The site on HypC, a hydrogenase expression/formation protein, poses a mixed chemical problem. A binder must cover a helical face of alanines, leucines and isoleucine, and the strands beside it, while accommodating acidic side chains that are costly to strip of water. The binder here is a nanobody. Every structure and binding outcome below is a computed prediction, not a measurement.

Target: MCLGIPMLVRAVDDSHALCHGRGETRRISLALIEPPPPGSWVLVHLDTARAVLDPAEAAAIDAALDALEAAMTGTPLPDPADDPPPTLPPHLRERLQ

Starting nanobody: QLQLVESGGGLVQPGGSLRLSCEASGFPFDALLKYWYRQAPGKQRELVAFIVRFGLAMYADSVKGRFTISRDNAKNTVYLQMNSLRPEDTAIYYCVTSPLEDGETVRYWGKGTPVTVSS

The two are predicted to dock like this:
Amino acid sequence: MCLGIPMLVRAVDDSHALCHGRGETRRISLALIEPPPPGSWVLVHLDTARAVLDPAEAAAIDAALDALEAAMTGTPLPDPADDPPPTLPPHLRERLQ
Amino acid sequence: QLQLVESGGGLVQPGGSLRLSCEASGFPFDALLKYWYRQAPGKQRELVAFIVRFGLAMYADSVKGRFTISRDNAKNTVYLQMNSLRPEDTAIYYCVTSPLEDGETVRYWGKGTPVTVSS
Repeated sequence: MCLGIPMLVRAVDDSHALCHGRGETRRISLALIEPPPPGSWVLVHLDTARAVLDPAEAAAIDAALDALEAAMTGTPLPDPADDPPPTLPPHLRERLQ
Repeated sequence: QLQLVESGGGLVQPGGSLRLSCEASGFPFDALLKYWYRQAPGKQRELVAFIVRFGLAMYADSVKGRFTISRDNAKNTVYLQMNSLRPEDTAIYYCVTSPLEDGETVRYWGKGTPVTVSS
């Protein structure tokens, strides 16, 4: 099953983009979206750009993919979530209403 | 205020199915990144599945083909359909969200819903 990965658009022609992400450079179809300018992030699945991403979205998806890879390899990642165990999200705890 | 309410956990025999639900409120649902994590007794928390705002779902290898994450934007609810359950799926399952401006470095956790798979 192929993962959706965020990739940075490096160059664009009418139908394809040269994209880089997660250590790969690939030629990506733009058939499903309006071609974005170079410097845009796109979500790539099955060698096709599915959406333009905000940089924050791209970073969040990359971090989630890293977490999935850590589970597959058995390599622990530092937990980026609050630890010890959360019973209530921190901002809700601080400002309970 | 972001609030997450999980439900649907319980005791089930191996090979059975459960559907977990998580209703999110207090933040625009479309602007939330949505995840299911689990923590088995004596183990670290692990990401099980997540879904991007465009509906593409991604899974840990340990659950691929058995679990399905989905969402219903009209009900502000994210789901985890768990099929072909195994004893090693026994864990507390957490609905987790991250507002887009916070990224994955700040994640908001539900209280958790326990799932026990035993014969």

Numbering is sequential along each chain, not by an antibody scheme. Target residues are marked as such; all others are the binder's. Each variant is compared with the parent, the best design so far.

Q: Would a variant with L33->I, M58->L, E104->F and Y108->H beat the starting design?

A: Probably not; it is predicted to fall short. In the parent, L33 rests on target A60 and M58 on target L3 and G4, while the other two positions offer little contact. The variant has no reliable pose. Reshaping the packed side chains may be responsible, but neither mutation is isolated.

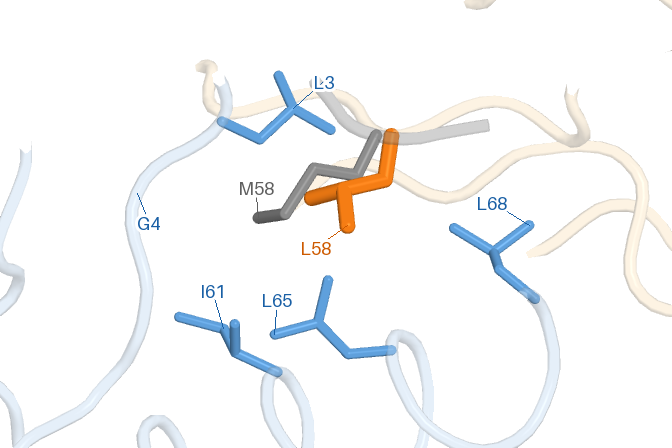
M58->L beside target L3 and G4, with the old side chain gray, the new one orange and target residues blue. Each close-up shows one of several predicted models, with close polar atoms joined by dashes; some don't hold up in repeat predictions, and the text doesn't count them.

Q: Briefly, what is the expected effect of Y35->I with R53->D?

A: They are expected to diminish binding. Y35 grazes target A60 and A64, and R53 in CDR2 forms a salt bridge with target E57. The variant cannot be placed confidently. Aspartate plausibly turns attraction into repulsion, though losing the tyrosine may also matter.

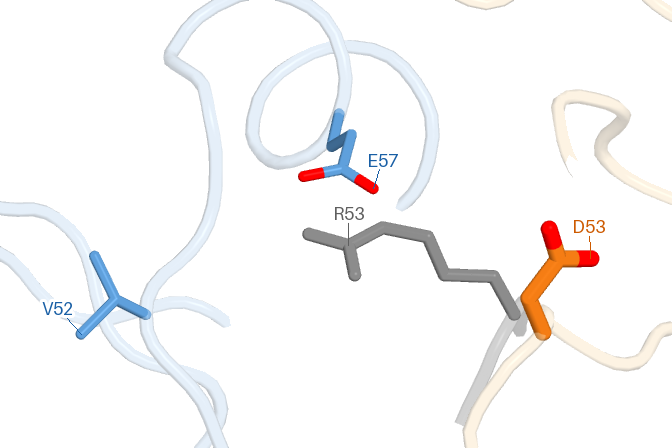
R53->D overlaid on the parent's pose, near target V52 and E57.

Q: Which direction does binding move with L32->I?

A: Upward, by prediction, and this variant becomes the parent. L32 in CDR1 has no lasting contact, whereas I32 lies against target E57. Branching nearer the backbone may suit that glutamate's hydrocarbon stem. Elsewhere, L33 gains target I61 as F50 loses it, L100 moves from target E57 to D54, and W109 reaches target P85.

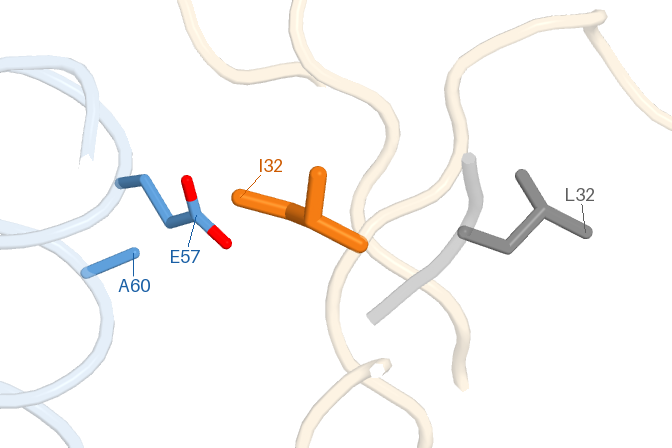
L32->I near target E57 and A60, with the old binder overlaid on the new pose.

Q: Do R53->V, M58->E, Y59->V and Y108->S improve, impair or maintain binding?

A: They likely impair it severely, leaving no dependable pose. Valine cannot reproduce R53's salt bridge to target E57 or its hydrogen bond to the backbone of target V52. Glutamate brings charge where M58 meets target L3 and G4. Both are plausible causes, since Y59 only brushes target L68 and Y108 has no stable partner.

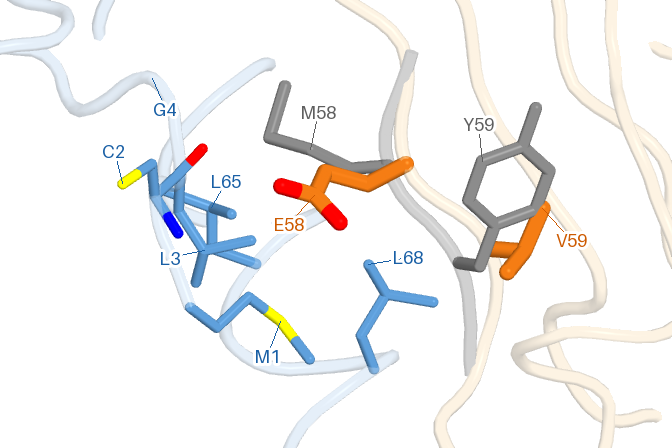
M58->E and Y59->V overlaid on the parent's pose, near target L3, G4 and L68.

Q: Would L56->I with M58->A loosen or tighten the binder's hold?

A: The hold is predicted to loosen. I56 keeps leucine's contact with target H45 and adds target L43, but shortening M58 loses target G4, retaining only target L3. In this setting, the lost methionine packing may outweigh the gain on the strand.

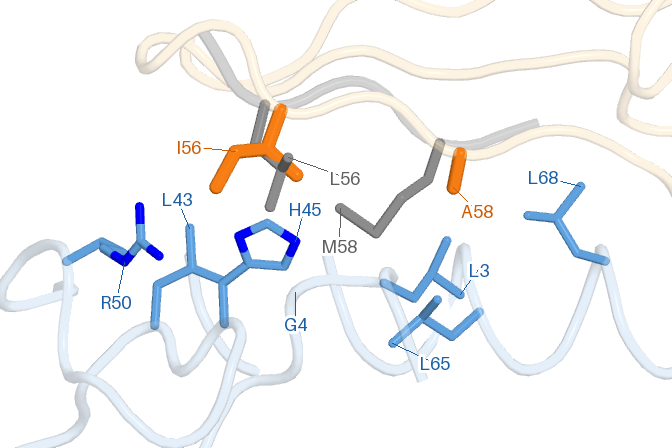
L56->I and M58->A beside target L3, G4, L43 and H45.

Q: If built, would a variant with L33->F, F50->W, L56->I and R107->G beat the parent?

A: Probably not; it is predicted to fall far short, with no trustworthy pose. In the parent, L33 covers target A60 and I61, F50 covers target A64, L65 and L68, and L56 meets target H45. Larger rings may crowd the helix, while glycine removes R107's salt bridge to target D79. These effects cannot be separated.

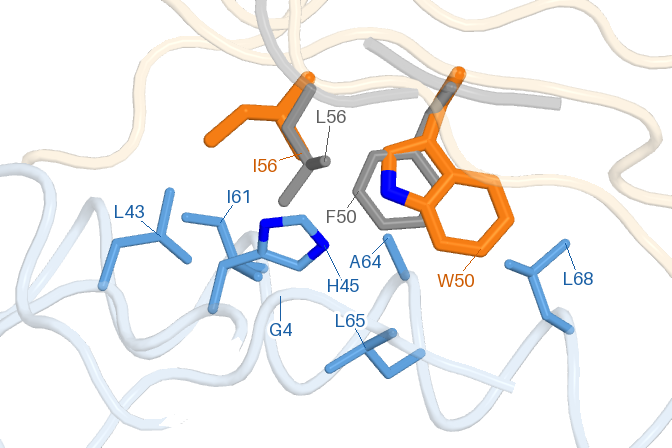
F50->W and L56->I overlaid on the parent's pose, near target L43, H45, A64 and L68.

Q: In short, what should Y35->W do to binding?

A: It is expected to diminish binding greatly. Y35 only skims target A60 and A64, yet this mutation alone leaves the binder's placement uncertain. There is probably too little room for tryptophan's double ring: a light contact need not mean spare space.

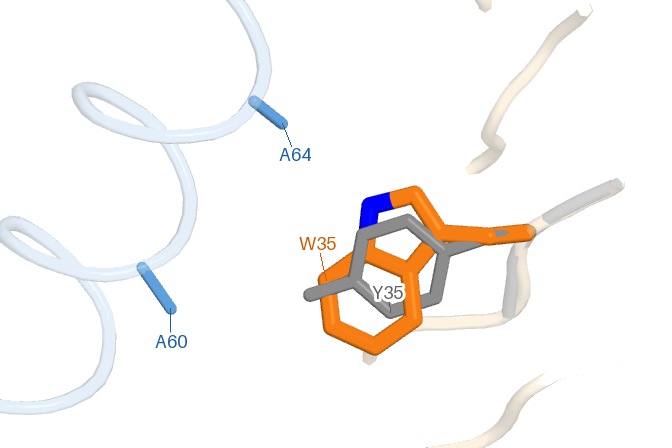
Y35->W overlaid on the parent's pose, facing target A60 and A64.

Q: Which way does binding move with Y59->F and E104->N?

A: Downward, in the prediction. Either ring at position 59 just brushes target L68, and N104 loses a faint contact with target A56. F50 regains target I61, while L100 returns from target D54 to E57. These small changes do not clearly explain the decline.

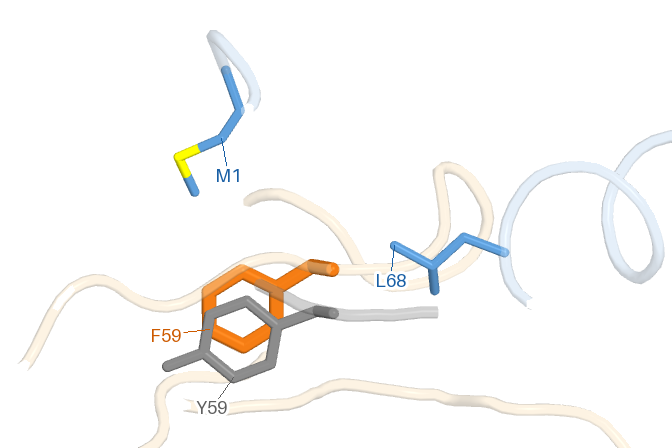
Y59->F beside target M1 and L68.

Q: Is binding improved, impaired or maintained by I32->Y with L33->Q?

A: It is predicted to be badly impaired, and no convincing pose emerges. The parent sets I32 against target E57 and L33 against target A60 and I61. Tyrosine may be too bulky, and glutamine's amide may find no hydrogen-bond partner on that nonpolar patch.

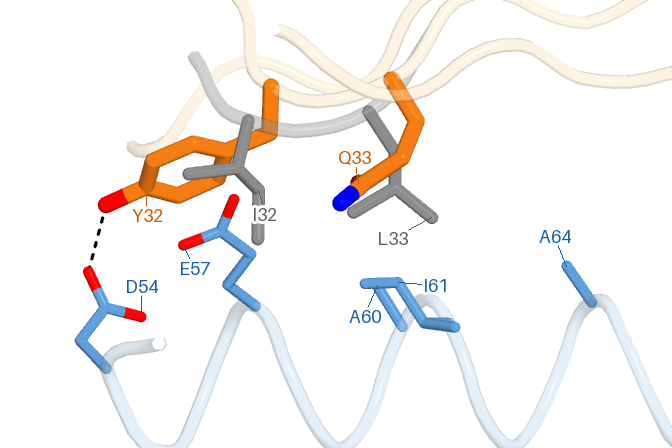
I32->Y and L33->Q near target E57, A60 and I61.

Q: Would V52->T, L56->I, M58->A and S98->E compromise the binder's hold?

A: Unlikely; the modelled hold tightens, making this the new parent. I56 spans target L43, H45 and R50, where leucine meets only target H45. Packing of V52 on target I61 and M58 on target L3 and G4 gives way to glancing contacts, and E98 newly grazes target A60. Because L56->I with M58->A fares worse on the same parent, V52->T, S98->E or both appear to tip the balance, though their contacts do not show how.

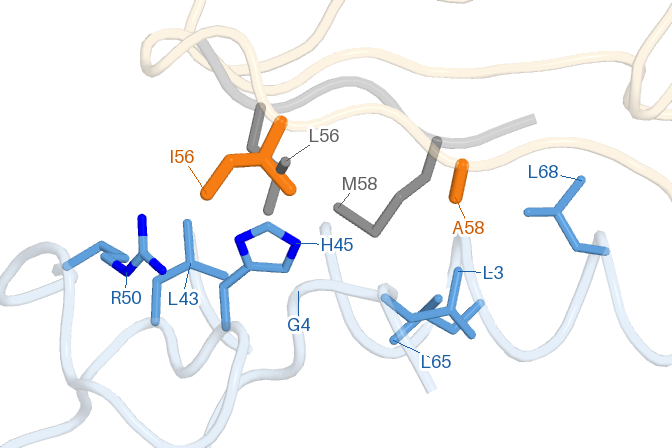
L56->I and M58->A among target L3, L43, H45, R50 and L68.

Q: Would a variant carrying I32->L, F54->Y, A58->E and D102->G outdo this parent?

A: Probably not; it is computed to be far worse, without a settled pose. The parent's I32 touches target E57, F54 nestles among target L43, A51 and L53, and A58 skims target L3 and L68; D102 has no steady partner. A hydroxyl at 54 or a charge at 58 could be costly in such nonpolar surroundings, and I32->L undoes an earlier gain.

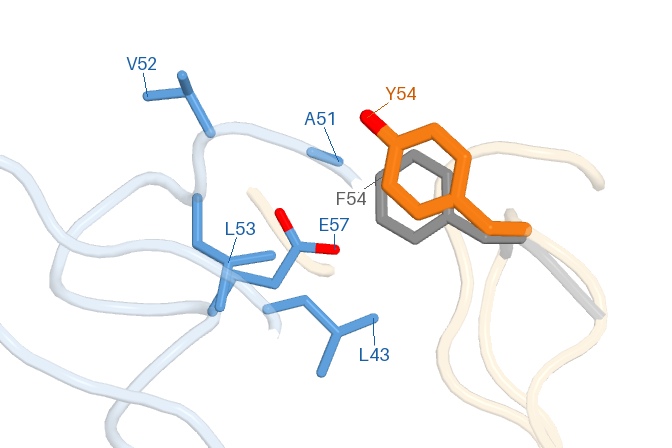
F54->Y overlaid on the parent's pose, against target L43, A51 and L53.

Q: What effect is expected from I32->L, F54->Y, A58->N and R107->K?

A: Binding is expected to drop sharply, and the pose is again uncertain. Position 58 is now polar but neutral, and R107 has no lasting contact in this parent. Suspicion therefore falls on the repeated I32->L and F54->Y, although asparagine may also sit poorly near target L3 and L68.

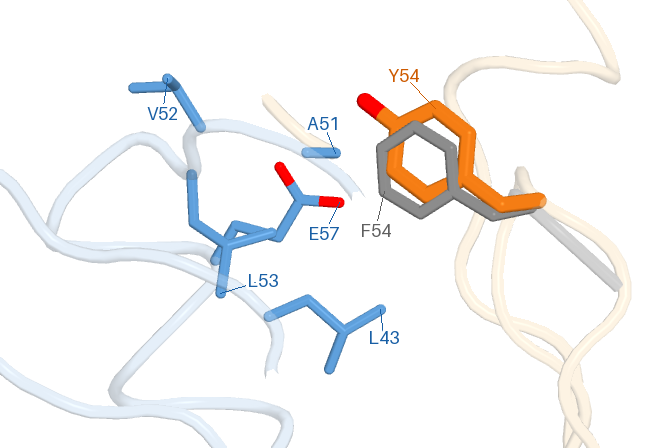
F54->Y superimposed on the parent's pose, with target L43, A51, V52 and L53.

Q: Where does binding go with I32->L, I56->L, A58->M and T105->S?

A: Predicted binding goes down, and the pose shifts. Position 32 loses target E57, position 56 loses target R50, and position 105 loses target A56. M58 recovers its packing against target L3 and G4, apparently without making up the difference.

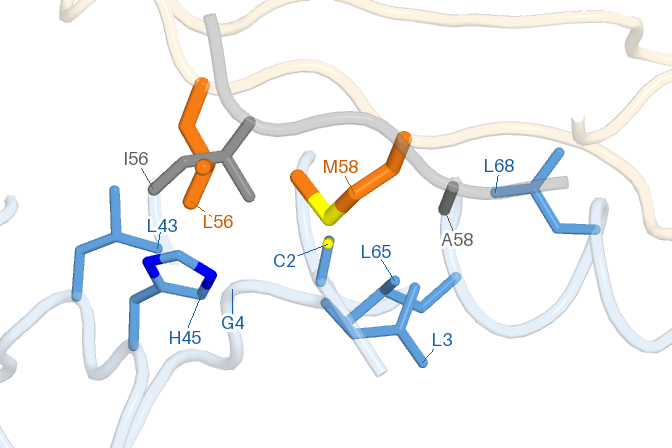
I56->L and A58->M beside target L3, G4, L43 and H45.

Q: Should L33->V with Y108->F improve, impair or maintain binding?

A: The pair likely impairs it greatly. The shorter V33 scarcely reaches target A60 and I61, which leucine covers. Y108 lies against target L88 and P89, but F108 only grazes target L88. Both mutations look conservative, yet packing thins at both sites, and either could drive the loss.

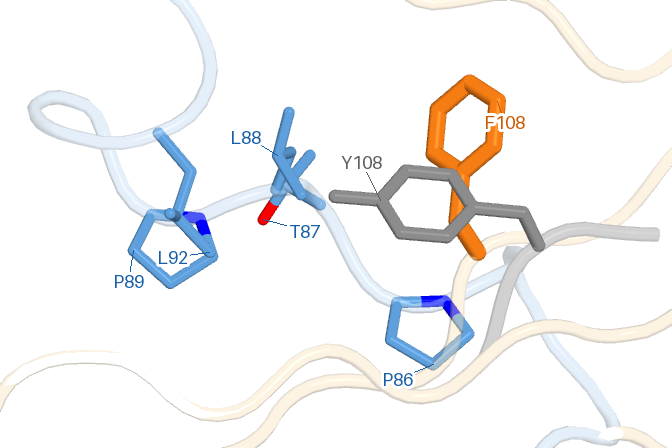
Y108->F beside target T87, L88 and P89.

Q: Would I32->L, F54->Y, E104->K and R107->K compromise the hold?

A: Yes, the predicted hold is far weaker, with no reliable placement. Neither E104 nor R107 steadily contacts the target in the parent, whereas I32 and F54 both do. Other designs with L32 keep a defined pose, which points toward the hydroxyl added near target L43, A51 and L53, though F54->Y is not tested alone.

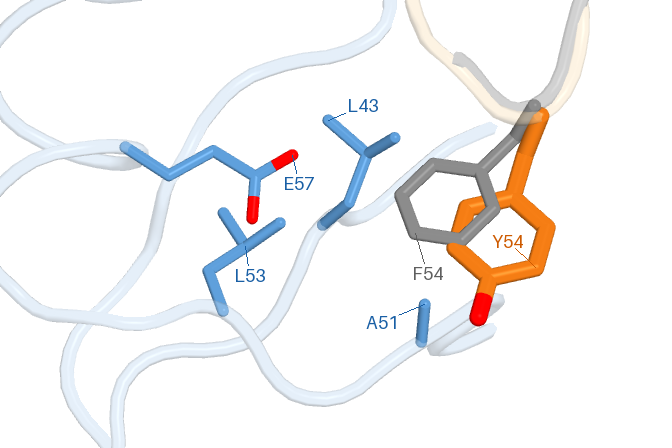
F54->Y laid over the parent's pose, near target L43, A51, L53 and E57.

Q: Assuming a variant with D30->E and V106->Y were built, would it beat the parent?

A: Most likely yes, by prediction, so it becomes the parent. V106 in CDR3 only brushes target T87, while Y106 rests on target T87 and P89, and E101 gains a hydrogen bond to target H91. Position 30 makes no steady contact either way. Aromatic rings pack well against proline, so Y106 is the likelier contributor, though it is not isolated.

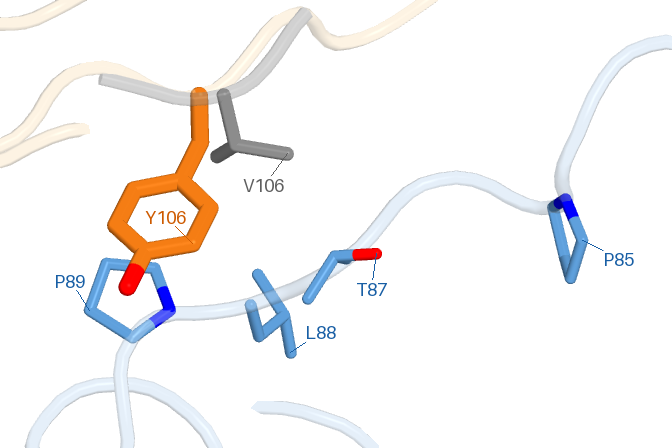
V106->Y beside target P85, T87, L88 and P89.

That variant is the best overall and is predicted to bind far better than the start, with a confidently modelled interface. It carries D30->E, L32->I, V52->T, L56->I, M58->A, S98->E and V106->Y.

Final nanobody: QLQLVESGGGLVQPGGSLRLSCEASGFPFEAILKYWYRQAPGKQRELVAFITRFGIAAYADSVKGRFTISRDNAKNTVYLQMNSLRPEDTAIYYCVTEPLEDGETYRYWGKGTPVTVSS

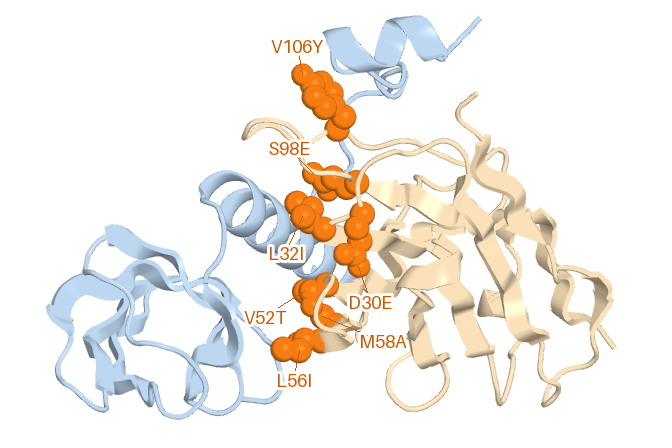
The final complex, with the target pale blue, the binder pale orange and side chains that differ from the start as orange spheres.

The predictions favor closely fitted nonpolar side chains along the target helix: L33 over target A60 and I61, with L47 and F50 around target A64 and L68. At target E57, they favor a positive partner, R53, and the branched I32 alongside. The target strands suit nonpolar F54 and I56, with I56 and the small A58 succeeding only in the company of T52 and E98. The target stretch from T87 to H91 suits tyrosines at 106 and 108 and a hydrogen-bonding E101.

The predictions argue against tryptophan at 35. Less certainly, since these mutations come in groups, they also disfavor removing the positive charge at 53, replacing leucine at 33, enlarging F50, adding polarity at 54 or 58, and dropping the hydroxyl of Y108.